An isoleucine flanked by acidic residues marks the binding site on this target, a DsbA family protein from Streptomyces. The binder is a 69-residue miniprotein that meets it with two helices and an N-terminal loop.

Target sequence: MNDVTPPATARAVLEVWCELQCPDCRTALDDVRALRARYGDALDIQLRHFPLEKHQHALAAAQAAEEAWAQGQGWPYTEAVLARTEELGKRGEELLVEVAREMGLDAEEVDTALIDGRHLLIIDADEAEGRAIGVTGTPTYVIDGQRLDGGKSQEGLRARIEEIADRLLAG

Starting binder: QKINLLKLTPEEIEREIEANAENRLRRLYKRKGRELTDFEIKFIEALATYLVAKRYENQKAEKEVREGQ

Co-folded model of the target and the binder:
């Protein structure tokens, strides 16, 4: 009969320091999707907020994404906004609420979250932690304590992430 | 175009804070459809102060990097 033991597989965590107006973070979605497909639940891919000052709507987008997380659709919302980075630059908060509505979220609550700042402390904490570990741009990846900067070829970067993840999950 | 907060007087920065708060309070009132509570008003006013201060510090840090090159 079944032996009552913990699951044998180790969980690996990949943190992605990201902001939703960044074109390089949009490009990184291909790698995030490939990693999700390859590792499934064994690799926990976590978004860490790092809104860049030069991107006017990055902070608002981080607030909307956190509200989408509170509503149980964080990654789907994040990916939908990243797919429309140029439009975000032009439309700002109007786009953020529209995407929420298109996805069937409580878009009125997303809009309220943009006004009342309910998620700003979480976002500020992510930003501060990113600066403390040397994040200076987005995307930046952290896995097994190793920081990997995503300002270069994404294909070579994914292979390195896979190498680390394979090692962690084999043990 | 973003306002250069580093060039504003303390009084002008205070007006930026008040404008930010007034705009958020107006939008929140319209969204709620009711009078805002004392807590909601005070929270939004504190939020406006925090956001303007953060933008100021971010602009200061950006200028120091640019001028340190």
């Amino acid at each position: 009969m079944n032996d009552v033991t913990p699951p044998a597989t180790a969980r690996a965590v990949l943190e992605v320091w990201c902001e939703l107006q960044c074109p390089d973070c949009r490009t990184a979605l291909d790698d995030v999707r490939a990693l999700r497909a390859r590792y499934g639940d064994a690799l926990d891919i976590q978004l860490r907020h790092f809104p860049l000052e030069k991107h006017q709507h990055a902070l608002a987008a981080a607030q909307a994404a956190e509200e989408a997380w509170a509503q149980g659709q964080g990654w789907p919302y994040t990916e939908a906004v990243l797919a429309r980075t140029e439009e975000l630059g032009k439309r700002g908060e109007e786009l953020l609420v529209e995407v929420a509505r298109e996805m069937g979220l409580d878009a009125e609550e997303v809009d309220t979250a943009l006004i009342d700042g309910r998620h700003l402390l979480i976002i500020d904490a992510d930003e501060a932690e990113g600066r403390a570990i040397g994040v200076t741009g987005t995307p930046t990846y952290v896995i097994d304590g190793q920081r990997l900067d995503g300002g270069k070829s994404q294909e070579g970067l994914r292979a390195r992430i896979e190498e680390i993840a394979d090692r962690l999950l084999a043990g | 175009q973003k306002i250069n907060l580093l060039k504003l007087t303390p009084e002008e920065i205070e007006r930026e804070i008040e404008a930010n708060a007034e705009n958020r309070l107006r939008r929140l009132y319209k969204r709620k459809g009711r009078e805002l509570t004392d807590f909601e008003i005070k929270f939004i006013e504190a939020l406006a102060t925090y956001l303007v201060a953060k933008r100021y510090e971010n602009q200061k840090a950006e200028k120091e990097v640019r001028e340190g090159q």

All structures and binding changes here come from a model that predicts and rates each variant's interface, so none is a measurement.

At the start, the binder's first helix sets R24, R27 and L28 around that isoleucine, target I115, while its second helix runs past target D116, L120 and D124. Each variant is made from and compared with the current lead, initially the starting binder.

## Positions 50 and 51

What happens with Y to R at position 50 and L to H at position 51?

The pair is computed to be strongly unfavorable and is dropped. In the current lead's second helix, Y50 hydrogen-bonds to target D124 and L51 rests against target L120. The variant has no reliable predicted placement, so a poor match between polar histidine and the target's leucine is only a possible cause.

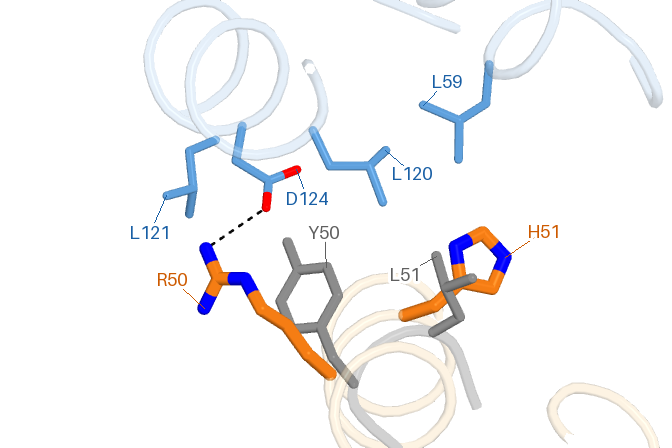
Y to R at position 50 and L to H at position 51 near target L120 and D124, with old side chains gray, new ones orange and target residues blue. Each close-up shows one of several predicted models, with close polar atoms joined by dashes; the text follows the consensus of the predictions, so the two can differ.

## Positions 44 and 54

How does the second helix take I to P at position 44 with K to I at position 54?

This variant is also computed to be strongly unfavorable. Binder I44 originally lies against target D116, and binder K54 forms salt bridges with target D124 and E127. The new contacts are uncertain, but proline may disturb the helix, and isoleucine cannot pair with acids.

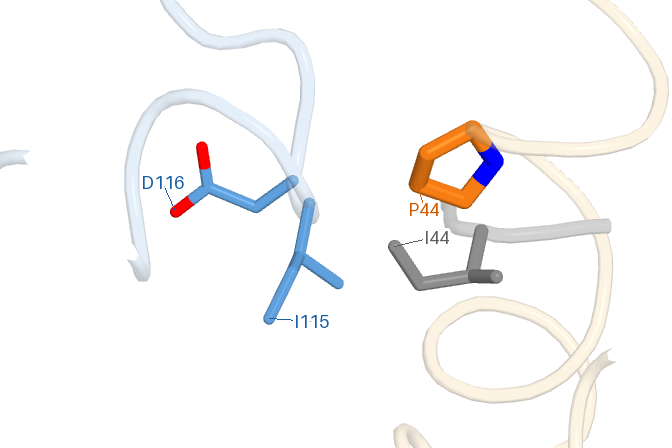
I to P at position 44, overlaid on the earlier pose beside target I115 and D116.

## Position 43

Does F to I at position 43 make a difference?

It is computed to be roughly neutral, so F43 stays. The ring only grazes target D116, and isoleucine makes no lasting contact, suggesting there is little to lose. Elsewhere, binder Y50 gains packing against target L120, and binder E62 against target E53.

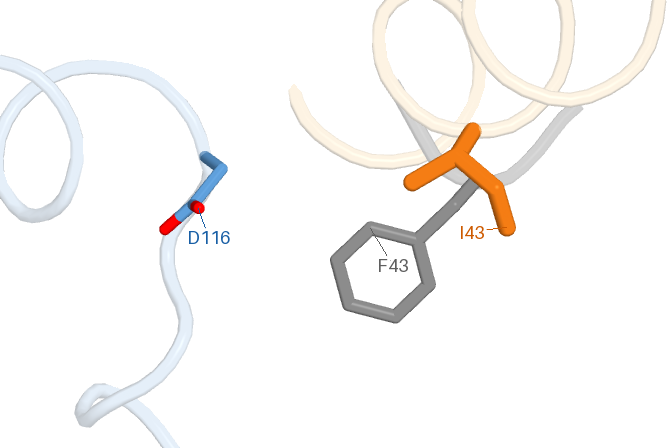
F to I at position 43 beside target D116.

## Positions 27 and 58

What follows from R to H at position 27 and N to R at position 58?

Together they are computed to be unfavorable. Binder R27 pairs with target E93 and leans on I115, while binder N58 hydrogen-bonds to target E53. The variant cannot be placed with confidence, though shorter, mostly uncharged histidine seems a poor substitute in a salt bridge.

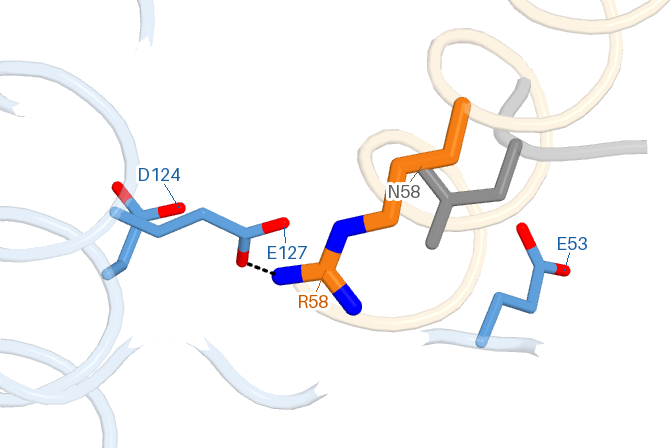
N to R at position 58 with target E53, D124 and E127.

## Position 28

What does L to Y at position 28 do in the first helix?

The computed effect is about neutral, and L28 is retained. Tyrosine keeps leucine's contact with target I115 and also reaches T112, but binder R31 loses its salt bridge to target E108. The gain and loss may offset each other.

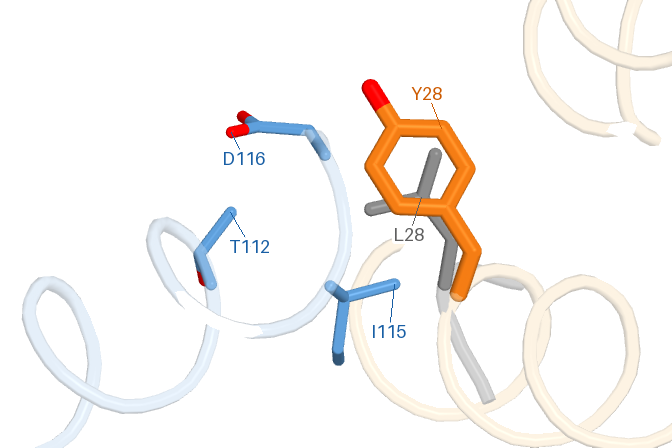
L to Y at position 28 near target T112, I115 and D116.

## Positions 24 and 47

How do R to F at position 24 and L to R at position 47 fare?

They are computed to be strongly unfavorable, leaving no dependable pose. In the current lead, R24 hydrogen-bonds to the backbone of target L114 and I115, and L47 nestles against target D116, G117 and L120. A phenylalanine ring cannot donate those bonds, and arginine may fit leucine's spot poorly.

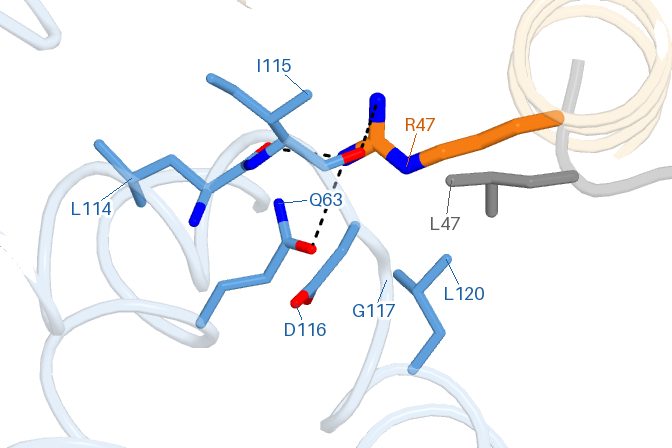
L to R at position 47 among target D116, G117 and L120.

## Positions 24 and 28

What about R to W at position 24 with L to V at position 28?

The computed result is strongly unfavorable. Both original residues engage target I115, R24 through backbone hydrogen bonding and L28 through packing. With no trustworthy pose, one can only infer that tryptophan fails to reproduce arginine's bonds or that valine falls short.

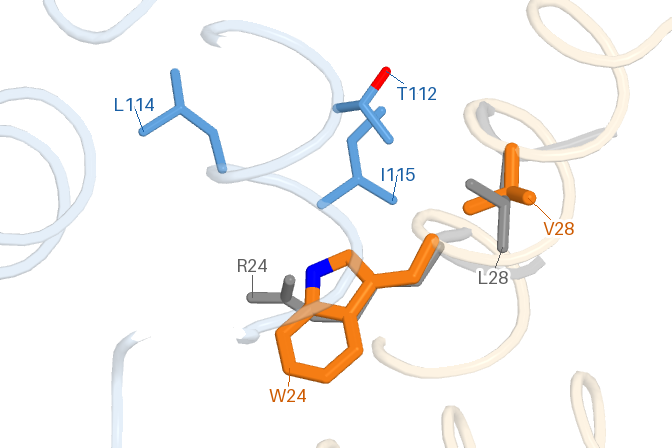
R to W at position 24 and L to V at position 28, overlaid on the earlier pose by target L114 and I115.

## Positions 44 and 47

Where do I to L at position 44 and L to H at position 47 leave the design?

The combination is computed to be unfavorable. Both original side chains touch target D116, and binder L47 also meets target G117 and L120. Histidine is the greater chemical departure, but the variant's contacts are unresolved and either mutation could contribute.

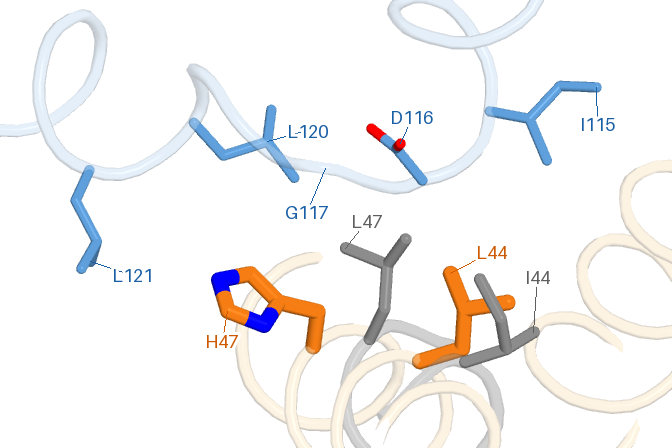
I to L at position 44 and L to H at position 47 near target D116, G117 and L120.

## Positions 27 and 44

What comes of R to L at position 27 and I to F at position 44?

These mutations are computed to be unfavorable, and the binder's placement becomes uncertain. Leucine cannot keep the salt bridge from binder R27 to target E93. Phenylalanine may also be awkwardly large where binder I44 meets target D116.

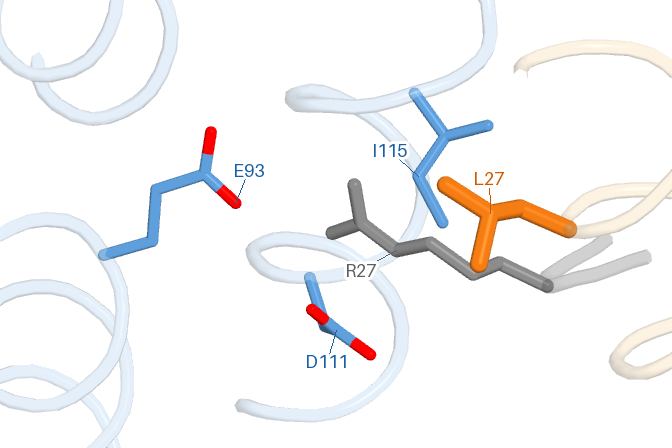
R to L at position 27 with target E93, D111 and I115.

## Smaller residues at 50 and 51

How does the interface respond to Y to N at position 50 and L to V at position 51?

The change is computed to be unfavorable. No reliable pose emerges, but these shorter side chains may not reach target D124 and L120 as binder Y50 and L51 do.

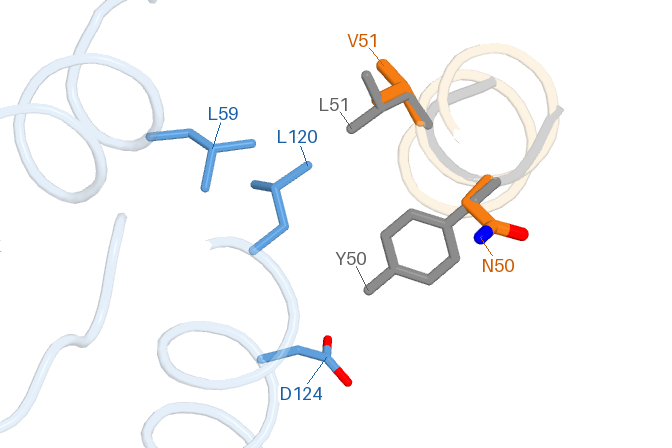
Y to N at position 50 and L to V at position 51, overlaid on the earlier pose near target L120 and D124.

## Position 47 alone

What is the effect of L to A at position 47?

It is computed to be essentially neutral, and L47 stays. Alanine only brushes target D116, G117 and L120, where leucine sits snugly. Binder Y50 gains contact with target L120, perhaps compensating, so leucine's full bulk appears dispensable.

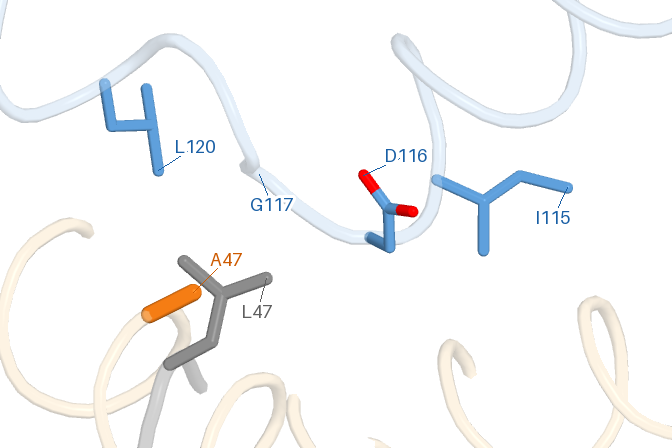
L to A at position 47 beside target D116, G117 and L120.

## Methionine and phenylalanine

And I to M at position 44 with L to F at position 47?

This pairing is computed to be unfavorable, with no clear placement against the target loop at D116 and G117 that binder I44 and L47 cover. Since alanine is tolerated at 47, crowding by the ring is plausible, although methionine may share the blame.

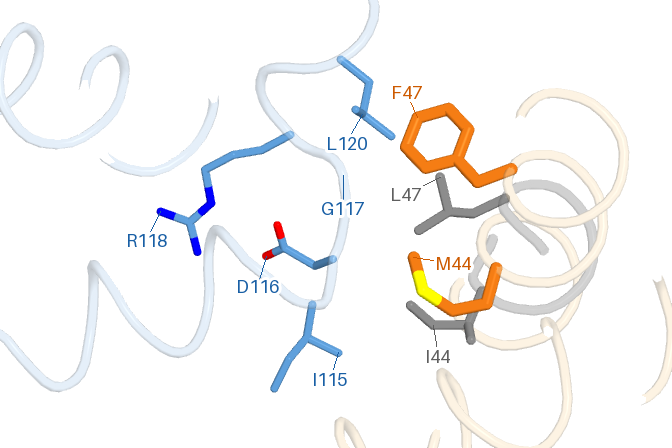
I to M at position 44 and L to F at position 47 near target D116, G117 and L120.

## Positions 31 and 43

What do R to Y at position 31 and F to D at position 43 bring?

The outcome is computed to be unfavorable, so the starting binder remains the current lead. Its R31 forms salt bridges with target E108 and D111, and its F43 skims target D116. The new pose is uncertain, but removing a positive charge and adding a negative one probably suits this acidic surface poorly.

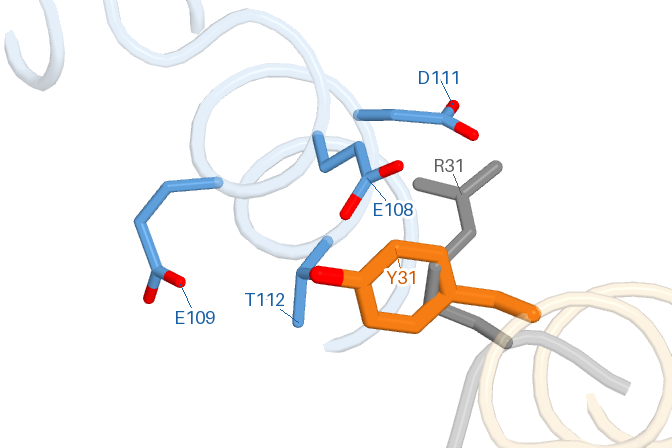
R to Y at position 31 with target E108, E109, D111 and T112.

## Position 2

How does K to P at position 2 play out in the N-terminal loop?

The mutation is computed to be favorable and enters the current lead. Binder K2 forms a salt bridge with target E53 and hydrogen-bonds to its backbone, whereas proline rests against target K54 and Q56.

Target E53 finds other partners, a salt bridge with binder R55 and a backbone hydrogen bond with binder E62, while binder L47 loses touch with target G117. The benefit may come from this rearrangement, or from proline stiffening the loop.

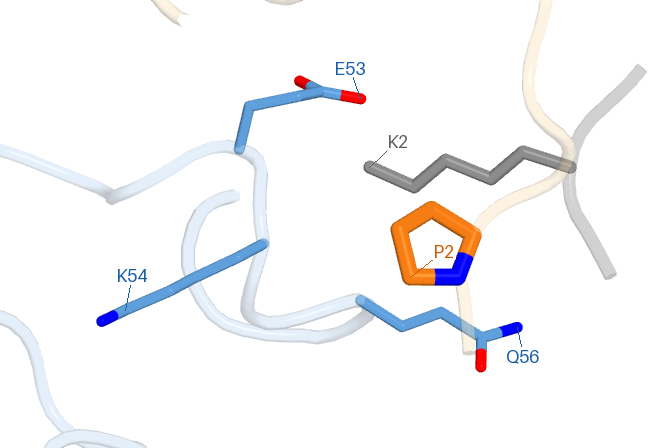
K to P at position 2 beside target E53, K54 and Q56.

## Positions 43 and 55

What happens with F to W at position 43 and R to S at position 55?

The pair is computed to be favorable, and both mutations are carried forward. Tryptophan, whose ring has an NH that phenylalanine lacks, turns a glancing contact into a hydrogen bond to the backbone of target D116. Serine replaces arginine's salt bridge and packing at target E53 with a hydrogen bond.

Binder R31 also gains a salt bridge to target E109, and binder L47 regains target G117. Neither mutation is tested alone, so the credit cannot be divided.

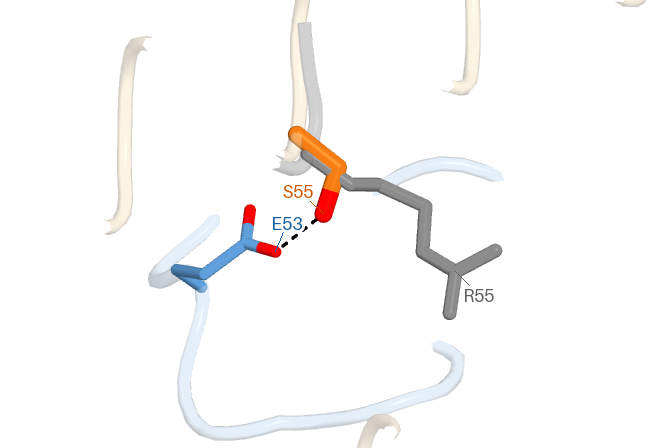
R to S at position 55 beside target E53.

## Positions 54 and 58

How do K to S at position 54 and N to Y at position 58 compare with the current lead?

They are computed to be unfavorable and are set aside. Serine makes no stable contact where lysine bridges target D124 and E127, while tyrosine lies against target E53 as asparagine does. The lost charge pairing is a likely cause, though binder R31 also releases target E109, and binder Q59 leaves target E53.

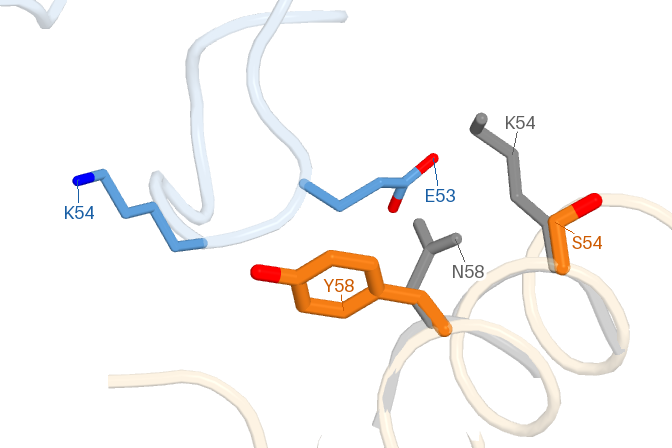
K to S at position 54 and N to Y at position 58 near target E53 and K54, with the old binder overlaid on the new pose.

## Positions 27 and 31

What results from R to E at position 27 and R to H at position 31?

The variant is computed to be strongly unfavorable, so both arginines stay. Binder E27 still touches target I115 but loses the salt bridges to target E93 and D111. Binder H31 hydrogen-bonds to target D111 and contacts I115, giving up arginine's bridges to target E108 and E109. Packing apparently cannot make up for lost charge complementarity here.

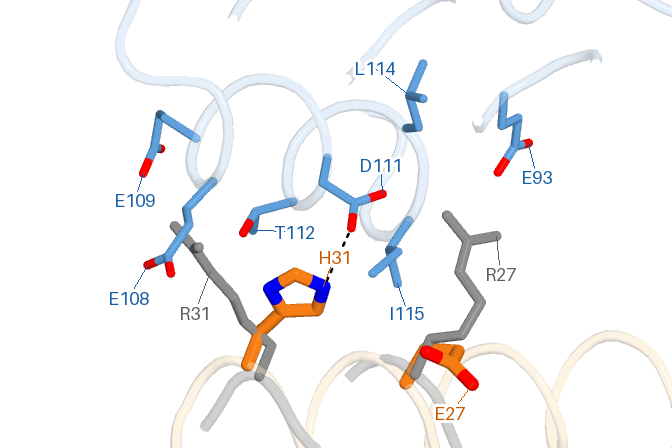
R to E at position 27 and R to H at position 31 among target E93, E108, D111 and I115.

## Positions 54 and 61

What do K to R at position 54 and A to I at position 61 change?

Computed to be favorable, this variant becomes the current lead. Arginine keeps lysine's salt bridges to target D124 and E127 and adds packing against target L59. Isoleucine reaches target R131, where alanine has no lasting contact. Either addition could explain the gain.

Meanwhile, binder R31 trades its links to target E109 and T112 for a salt bridge with D111, and binder E62 hydrogen-bonds to the backbone of target K54.

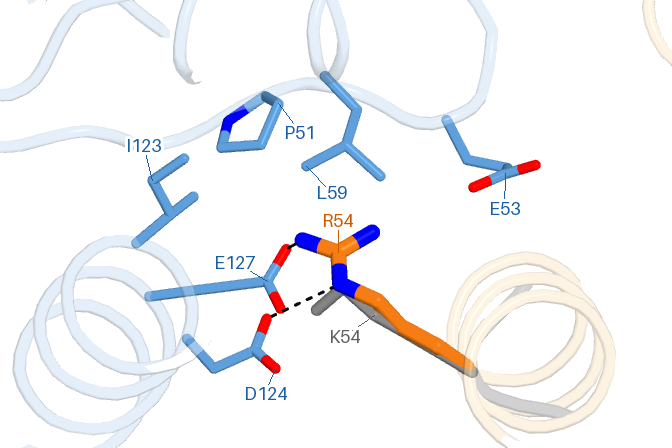
K to R at position 54 with target L59, D124 and E127.

## Positions 54 and 55

How does the design fare with R to I at position 54 and S to R at position 55?

The effect is computed to be strongly unfavorable, and neither mutation is kept. Isoleucine loses the bridges to target D124 and E127 and scarcely reaches L59. Arginine at 55 gives up serine's bond to target E53 without finding a steady partner, and binder Y50 loses its bond to target D124. Earlier leads carry R55, so the missing charge at 54 seems the likelier cause.

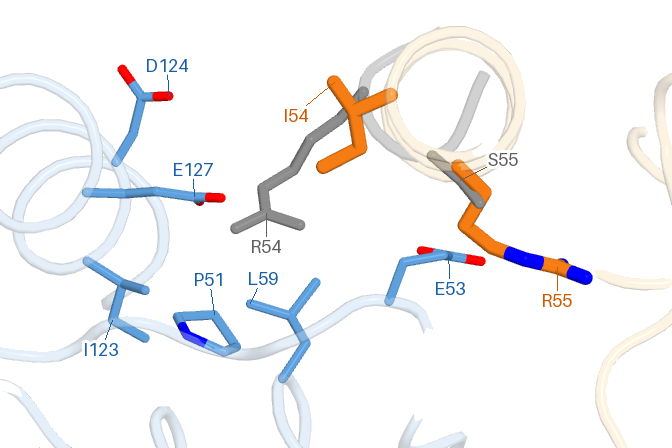
R to I at position 54 and S to R at position 55 near target E53, L59, D124 and E127.

## What does this target want from a binder?

The best design overall is: QPINLLKLTPEEIEREIEANAENRLRRLYKRKGRELTDFEIKWIEALATYLVARSYENQKIEKEVREGQ

It carries P2, W43, R54, S55 and I61, has a confidently predicted interface, and is computed to be far more favorable than the start.

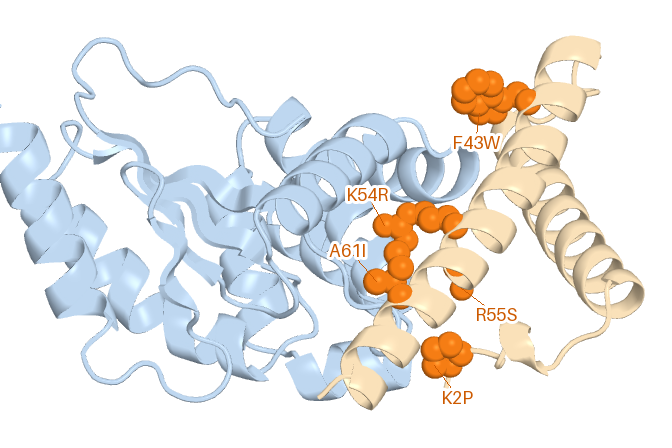
The whole final complex, with the target pale blue, the binder pale orange and side chains that differ from the start as orange spheres.

On the binder's first helix, the predictions favor arginines: R24 for the backbone of target L114 and I115, and R27 and R31 for target E93, E108 and D111. Either leucine or tyrosine at 28 can cover target I115.

On the second helix, they favor a long, positive side chain at 54 facing target D124 and E127, supported by Y50 bonding to target D124 and L51 against target L120. Leucine or alanine serves at 47. Proline is favored at 2, while hydrogen-bonding W43 and S55 and hydrophobic I61 have support only from paired mutations.

The predictions argue against stripping positive charge from binder positions 24, 27, 31 and 54, shrinking 50 and 51 together, putting proline at 44, or placing a ring or arginine at 47, though each of these warnings rests on mutations made in pairs.